Changing a minibinder against an Aspergillus cupredoxin

The target is a cupredoxin from Aspergillus.

Target sequence: MKKIHSTVPFILLIALSTATSTPTNPPGPSDPIQTVLIGGRTSLGFQPPILQVGQGSRVHFDFLGQNHTLTESTFESPCTKLFGTDIDTDFNNPNPGDVPNLHPFDYTFASNRPRFFYCKQGAGASDSHCRHGEVFAVNVDQATYTEFQRRTMNTLQ

Starting binder sequence: QEYEFANADEKRAHYLSIALIHLRKLPLLEPGSPEYRRHARLFRRFARKVAEVDRATGRPPLFQ

In silico complex, binder last:
Amino acid sequence: MKKIHSTVPFILLIALSTATSTPTNPPGPSDPIQTVLIGGRTSLGFQPPILQVGQGSRVHFDFLGQNHTLTESTFESPCTKLFGTDIDTDFNNPNPGDVPNLHPFDYTFASNRPRFFYCKQGAGASDSHCRHGEVFAVNVDQATYTEFQRRTMNTLQ
Amino acid sequence: QEYEFANADEKRAHYLSIALIHLRKLPLLEPGSPEYRRHARLFRRFARKVAEVDRATGRPPLFQ
């Protein structure tokens, strides 16, 4: 009957159907940007204080009230700038009016390795933001963050 | 310090931010422990600095 004759047209249909299934490999990034608030009129640091990120994760840092910094450190030396880091916003984000999105800073993480950050405002002084626990971390659990923050306060009297 | 305060509102926010960090530690700690007493002392110290700014600028007290 038609068993043998159907195979030739069937091959042509299969090629047409499968050729269109992969254009959804998106031409642009599709991951939603994550937001971290830094400071504020009554805010005490980074919110959230911990974030999970991977390769290509975009994060929007919003510098709110005062003049905070996003400065990378190590876990072992929480209030010391990591030599060679690409992250130190320095004192370029003054916001005495506590205005949202006055100083947008977007950063794209290149990996999921743990990284540690602090605000360097008042560095070395008894009222240093870092010495009073203004720290942030990515790709760590709560226990590691708590220990990181505790290490900043070791010299407080 | 690397940054001097631009105005009294920034000075107030600086001291208040520090005071609140220590205040929020207290419920997590055993009352009367050495760690509790240290955070309570630091809270009172920086709350007093906020009160000094508020008096100097004609504001009512924030902490009662």
């Amino acid at each position: 009957m038609k068993k043998i004759h159907s195979t030739v047209p069937f091959i042509l249909l299969i090629a047409l159907s499968t050729a269109t299934s992969t254009p959804t490999n998106p031409p642009g990034p599709s991951d939603p940007i994550q937001t971290v608030l830094i400071g504020g009129r009554t805010s005490l640091g980074f919110q959230p204080p911990i974030l999970q990120v991977g390769q290509g994760s975009r994060v929007h840092f919003d510098f709110l009230g005062q003049n905070h910094t996003l400065t990378e450190s190590t876990f072992e030396s929480p209030c010391t700038k990591l030599f060679g880091t690409d992250i130190d916003t320095d004192f370029n984000n003054p916001n005495p009016g506590d205005v949202p999105n006055l100083h947008p800073f977007d950063y794209t993480f290149a990996s999921n390795r743990p990284r540690f950050f602090y605000c360097k405002q008042g560095a070395g002084a008894s009222d240093s933001h870092c010495r009073h626990g203004e720290v942030f971390a990515v790709n760590v659990d709560q226990a590691t963050y708590t220990e990181f923050q505790r290490r900043t306060m070791n010299t407080l009297q | 310090q690397e940054y001097e305060f631009a105005n009294a509102d920034e000075k107030r926010a600086h001291y208040l931010s520090i005071a609140l960090i220590h205040l929020r530690k207290l419920p997590l700690l055993e009352p009367g422990s050495p760690e509790y007493r240290r955070h309570a002392r630091l809270f009172r110290r920086f709350a007093r600095k906020v009160a000094e700014v508020d008096r100097a600028t004609g504001r009512p007290p924030l902490f009662q």

Every structure and every change in binding described here is computed, not measured.

Trial 1. Problem: Binder Leu20, in helix 1, only grazes target Thr42. Can Leu20→Arg be regarded as beneficial for predicted engagement of the target? Solution: No, it looks inconsequential, and the starting design remains the incumbent, the best so far. Arginine hydrogen-bonds to the side chain and backbone of target Thr42, perhaps gaining little because water can serve those groups equally well.

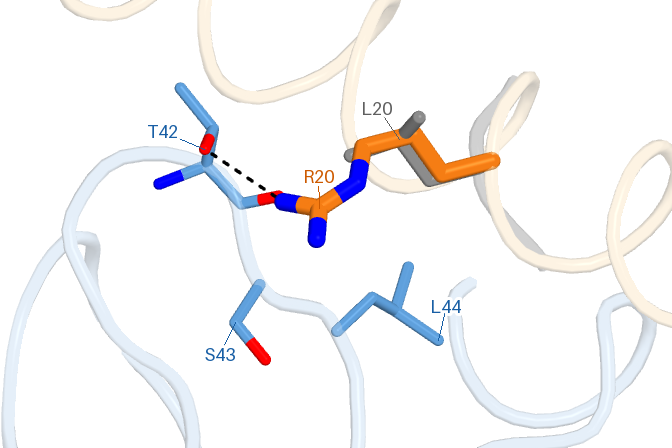
Leu20→Arg beside target Thr42, Ser43 and Leu44, with the old side chain gray, the new one orange and target residues blue. In every panel, a dashed line is a polar contact in that particular model; some don't hold up in repeat predictions, and the text doesn't count them.

Trial 2. Problem: Next to binder Leu20, Ile21 rests against target His132. Would I regret ordering Leu20→His/Ile21→Leu, going by predicted binding? Solution: Not really; it is about unchanged, and the incumbent stays. Histidine hydrogen-bonds to the backbone of target Thr42, while leucine touches target Leu44 and His132. These additions may be minor, or offset by binder Glu2 approaching the like-charged target Asp127.

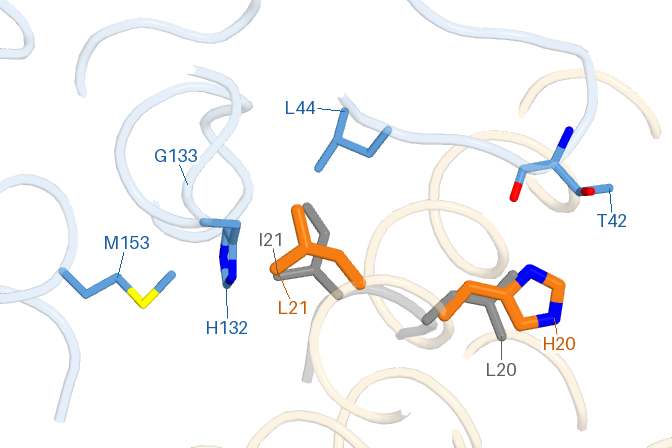
Leu20→His/Ile21→Leu with target Thr42, Leu44 and His132.

Trial 3. Problem: Binder Glu2, in the opening loop, has no lasting target contact, and Ala13, in helix 1, brushes target Arg41 and Gln66. If the binder carried Glu2→Arg/Ala13→Leu, would predicted binding get stronger? Solution: Yes, and this becomes the incumbent. Leucine lies against target Gly65 and Gln66, while arginine just reaches target Gln121. Filling space and removing a negative charge could each help, but their effects cannot be separated.

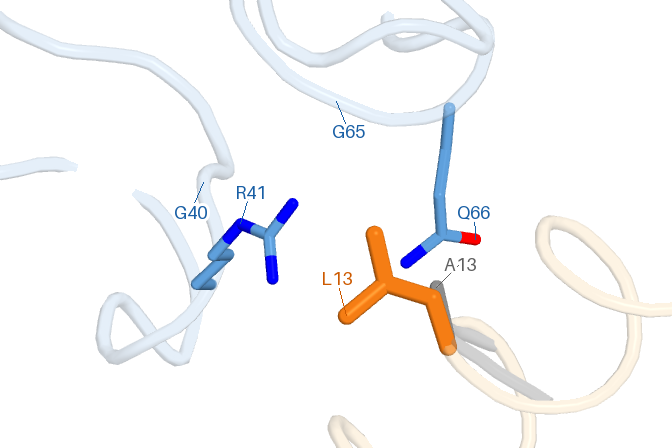
Ala13→Leu with target Arg41, Gly65 and Gln66.

Trial 4. Problem: Binder Phe46, in helix 2, leans on target Asp127 and His132. State whether Phe46→Ser is predicted to be favourable or unfavourable for binding. Solution: Strongly unfavourable, so the incumbent stands. Serine holds no steady target contact, and the binder shifts. A small polar side chain probably cannot cover the surface that the ring did.

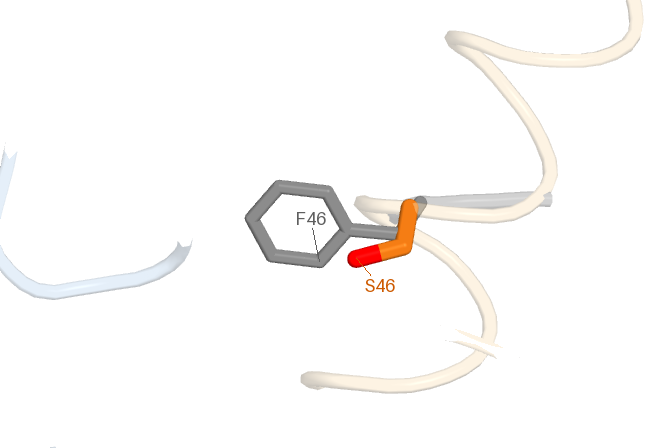
Phe46→Ser, with the old binder laid onto the new pose and no target residue near enough to draw.

Trial 5. Problem: Binder His22, in helix 1, hydrogen-bonds to target His132. Briefly: His22→Leu and predicted binding? Solution: The change impairs it and is dropped. Leucine still touches target His132 but cannot hydrogen-bond, which suggests that the polar link is worth more than contact alone.

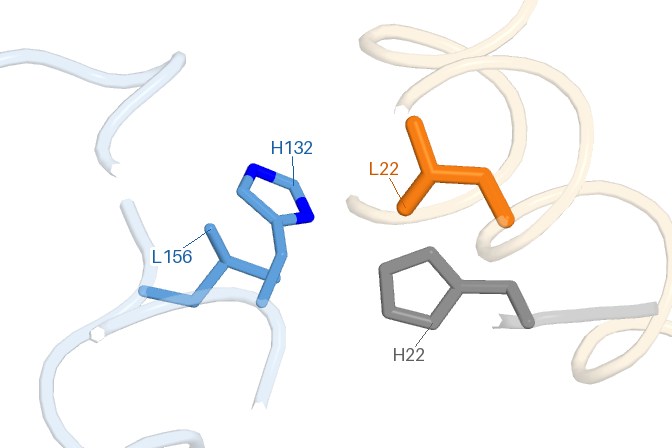
His22→Leu with target His132 and Leu156.

Trial 6. Problem: Binder Ile21 sits in helix 1 against target His132. Tell me whether Ile21→Met leaves predicted binding better or worse than the incumbent's. Solution: Far better, making this the new incumbent. Methionine settles against target Leu44 and Gly133. Leucine also reached target Leu44 in trial 2, without a net gain, so the likely advantage is a longer, unbranched chain that extends to the glycine.

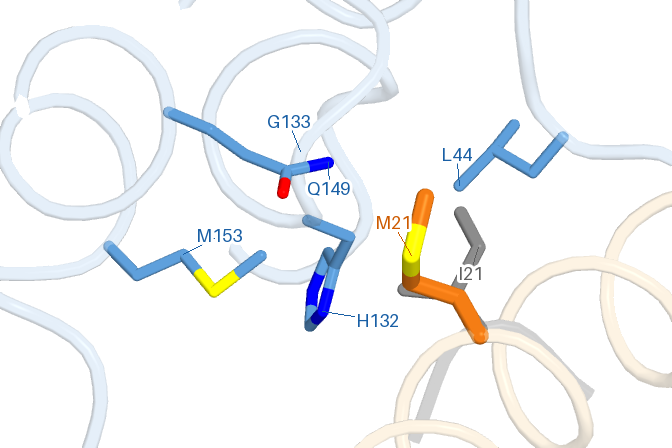
Ile21→Met with target Leu44, His132 and Gly133.

Trial 7. Problem: Binder Ile18, in helix 1, nestles against target Asp127 and His132. Can Ile18→Trp be regarded as beneficial for predicted engagement? Solution: No, it is severely detrimental, and the incumbent holds. The variant cannot be placed reliably on the target, so its contacts are unknown. The double ring may be too bulky for this position.

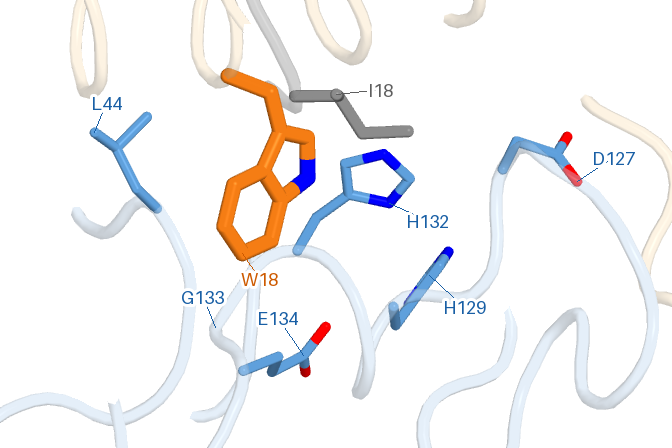
Ile18→Trp with target Leu44, Asp127, His129 and His132.

Trial 8. Problem: Binder Ile18 touches target Asp127 and His132, and Met21 touches target Leu44 and Gly133. Is Ile18→Tyr/Met21→Tyr an order I'd regret? Solution: Probably; predicted binding gets much worse, and neither change is kept. Tyr18 retains its partners and adds target Leu44, but Tyr21 meets only target His132. The binder moves, and its Tyr3 loses hydrogen bonds to target Gln66 and Asn67. Crowding is plausible, though this trial cannot single out either ring.

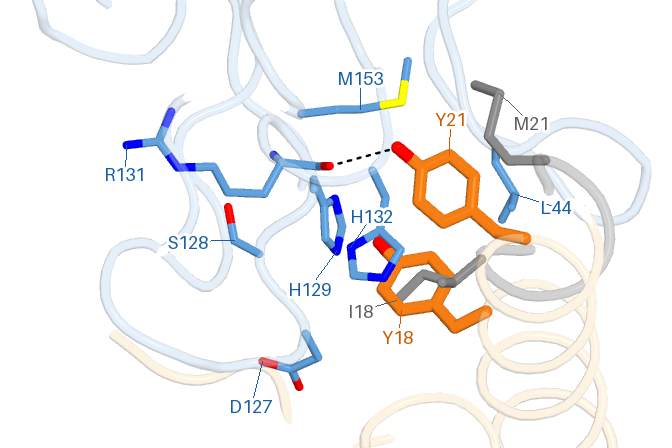
Ile18→Tyr/Met21→Tyr with target Leu44, Asp127 and His132.

Trial 9. Problem: Binder Tyr3, in the opening loop, lies against target Gln66 and Gln121 and hydrogen-bonds to Gln66 and the Asn67 backbone. With Tyr3→Lys, would predicted binding get stronger? Solution: No, it would weaken sharply, so tyrosine stays. No dependable binding arrangement emerges. A flexible, charged lysine presumably cannot replace a flat ring tipped with a hydroxyl.

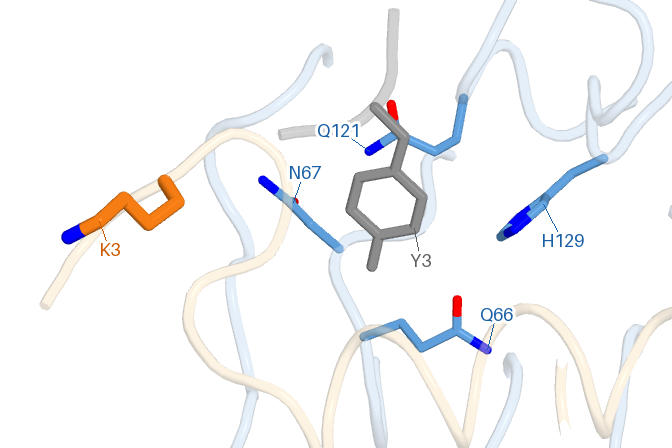
Tyr3→Lys, laid onto the earlier design's pose, with target Gln66, Asn67 and Gln121.

Trial 10. Problem: Binder Ala6, in the opening loop, touches target Pro96, while Phe46 covers target Asp127 and His132. State whether Ala6→Val/Phe46→Glu is predicted to be favourable or unfavourable. Solution: Very unfavourable, and the pair is discarded. Valine adds contact with target Pro94, but glutamate loses target His132 and brings negative charge beside Asp127, and the binder shifts. Repulsion and the missing ring are likely causes, although valine's share is unknown.

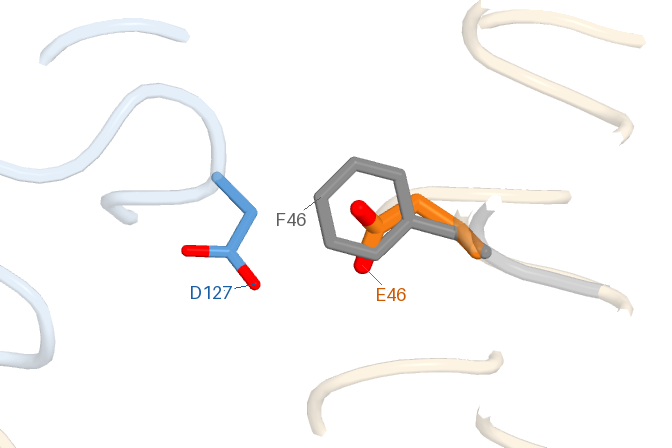
Phe46→Glu beside target Asp127, with the old binder laid onto the new pose.

Trial 11. Problem: The ring of binder Phe46 rests on target Asp127 and His132. Briefly: Phe46→Met and predicted binding? Solution: It is impaired, and phenylalanine stays. Methionine finds no persistent target contact. Its penalty is smaller than serine's, suggesting that nonpolar bulk helps but that the ring's shape matters too.

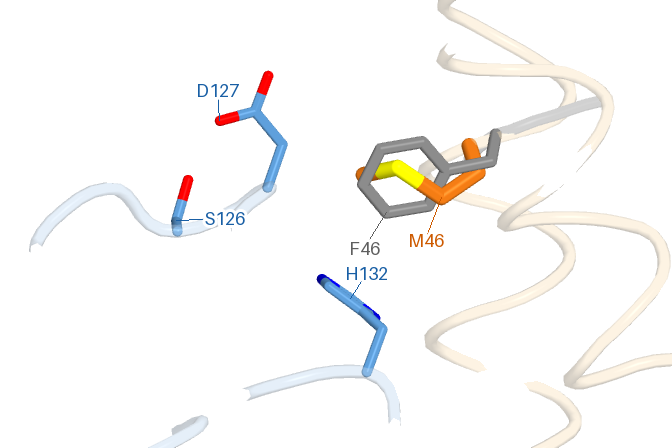
Phe46→Met with target Ser126, Asp127 and His132.

Trial 12. Problem: Binder Ile18 and Phe46 meet target Asp127 and His132 from different helices. Tell me whether Ile18→Asn/Phe46→Leu leaves predicted binding better or worse than the incumbent's. Solution: Far worse, and the incumbent remains. The complex is too uncertain for contacts to be read. Making one side chain polar and shrinking the other probably undermines their shared patch, though neither is tested alone.

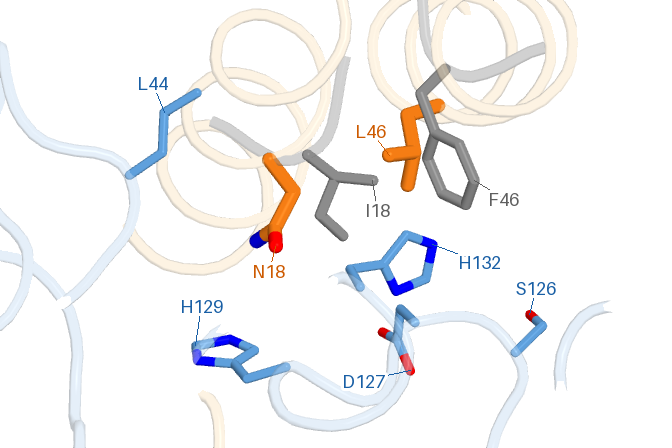
Ile18→Asn/Phe46→Leu with target Asp127, His129 and His132.

Trial 13. Problem: Binder Met21 lies against target Leu44 and Gly133. Can Met21→Tyr alone be regarded as beneficial for predicted engagement? Solution: No, it is highly detrimental, and methionine stays. Tyrosine touches target His132 and hydrogen-bonds to Gln149, but gives up methionine's partners. The site seems to suit a slender chain better than a rigid ring. This change could by itself account for trial 8.

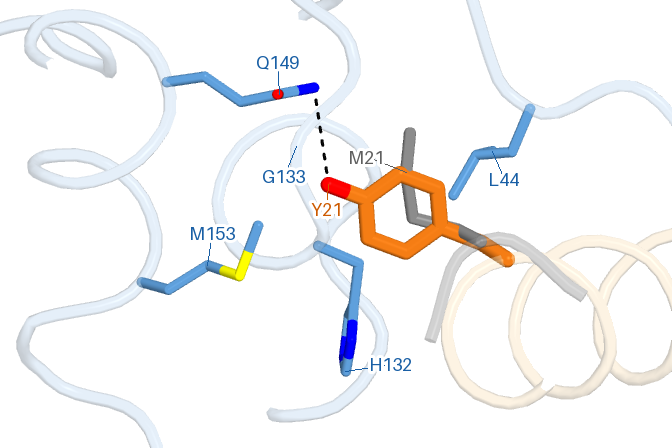
Met21→Tyr with target Leu44, His132, Gly133 and Gln149.

Trial 14. Problem: Binder Leu20 now rests on target Thr42, and binder Leu42, in helix 2, on target Leu156. Would I regret ordering Leu20→Thr/Leu42→Arg? Solution: Probably; predicted binding falls steeply, so both leucines remain. Threonine only skims target Thr42. Arginine hydrogen-bonds to the target Met153 backbone, while binder Arg38 loses its own bond there. Nonpolar contact thus seems to be surrendered for a mere exchange of donors, with each change's share unresolved.

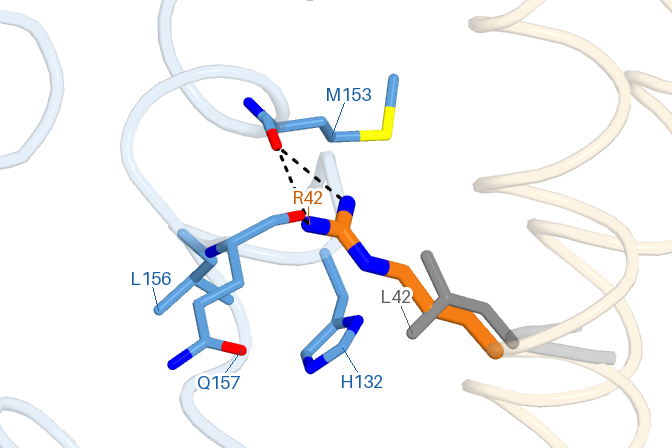
Leu42→Arg with target Met153, Leu156 and Gln157.

Trial 15. Problem: Binder Ser17, in helix 1, touches target Leu44 and hydrogen-bonds to Gln66, while binder Ile18 meets target Asp127 and His132. If the binder carried Ser17→Arg/Ile18→Leu, would predicted binding get stronger? Solution: No, it would be far weaker, and the incumbent is retained. Leucine keeps isoleucine's partners, and arginine gains a salt bridge with target Glu134 and a hydrogen bond to the Leu44 backbone. However, the binder shifts and its Tyr3 loses hydrogen bonds. Arginine's size may force this move, but leucine could contribute.

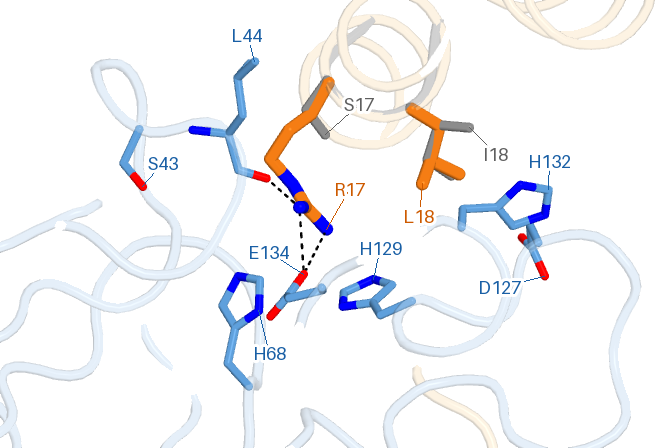
Ser17→Arg/Ile18→Leu with target Leu44, Asp127, His132 and Glu134, the old binder laid onto the new pose.

Trial 16. Problem: Binder His14, in helix 1, rests on target Asp127 and hydrogen-bonds to it and to target His129. State whether His14→Arg is favourable or unfavourable for predicted binding. Solution: Strongly unfavourable, so histidine stays. Arginine forms a salt bridge with target Asp127 but loses the His129 bond, and the binder is displaced. A compact ring that links both partners apparently matters more than charge pairing.

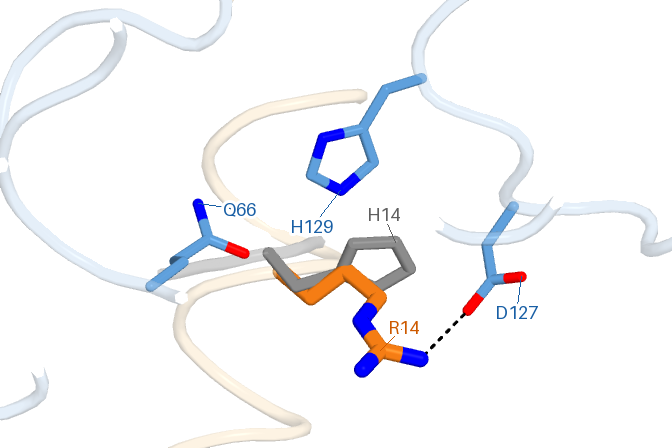
His14→Arg with target Gln66, Asp127 and His129.

Trial 17. Problem: In helix 1, binder Glu10 touches target Gln66, and binder Leu16 touches target Thr42. Briefly: Glu10→Gln/Leu16→Trp and predicted binding? Solution: The pair impairs it and is not adopted. Glutamine hydrogen-bonds to the backbones of target Gln66 and Pro96, but tryptophan makes no stable target contact, and binder Tyr3 loses its hold on target Gln66 and Asn67. The losses may outweigh the gains, though neither change is isolated.

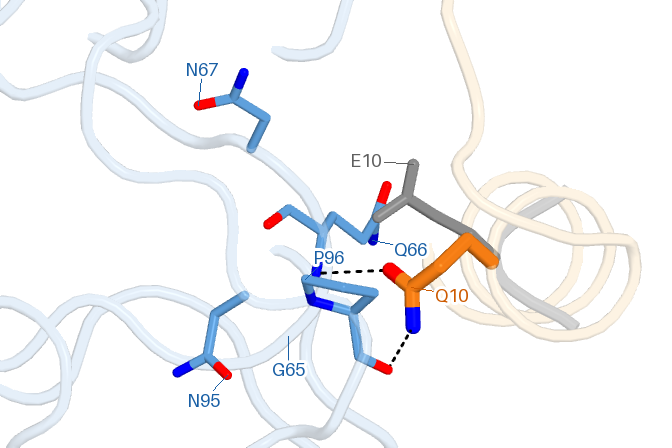
Glu10→Gln with target Gln66, Asn67 and Pro96.

The best design is the incumbent from trial 6, carrying Glu2→Arg/Ala13→Leu/Ile21→Met. Its modelled interface is confident, and it is predicted to bind far better than the start.

Final binder sequence: QRYEFANADEKRLHYLSIALMHLRKLPLLEPGSPEYRRHARLFRRFARKVAEVDRATGRPPLFQ

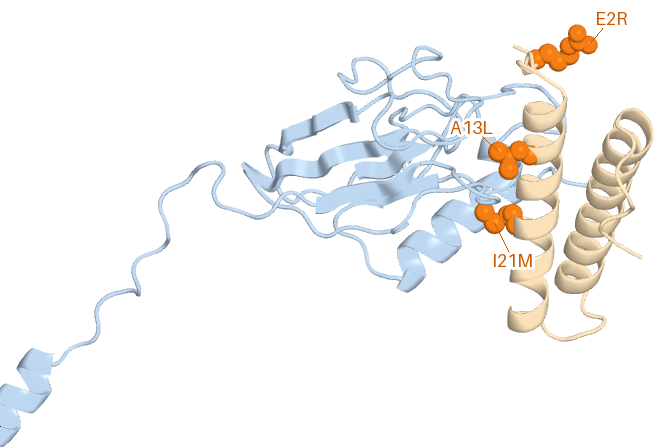
The final complex, with the target pale blue, the binder pale orange and side chains that differ from the start as orange spheres.

For this target, the predictions favour covering its Asp127 and His132 with a compact nonpolar residue at binder position 18 and an aromatic ring at 46. They favour slender methionine at 21, reaching target Leu44 and Gly133, and histidines at 14 and 22, hydrogen-bonding to target Asp127/His129 and His132 respectively. Binder Tyr3 appears to anchor the opening loop at target Gln66, Asn67 and Gln121. Arg2 with Leu13, small Ser17 and nonpolar Leu42 are also favoured in the binder, on evidence from paired changes only, while position 20 tolerated arginine or histidine in the starting design.

The predictions argue against large rings at binder positions 18 and 21, loss of the ring at 3 or 46, and probably negative charge near target Asp127. They also discourage trading a close fit for a new salt bridge or hydrogen bond.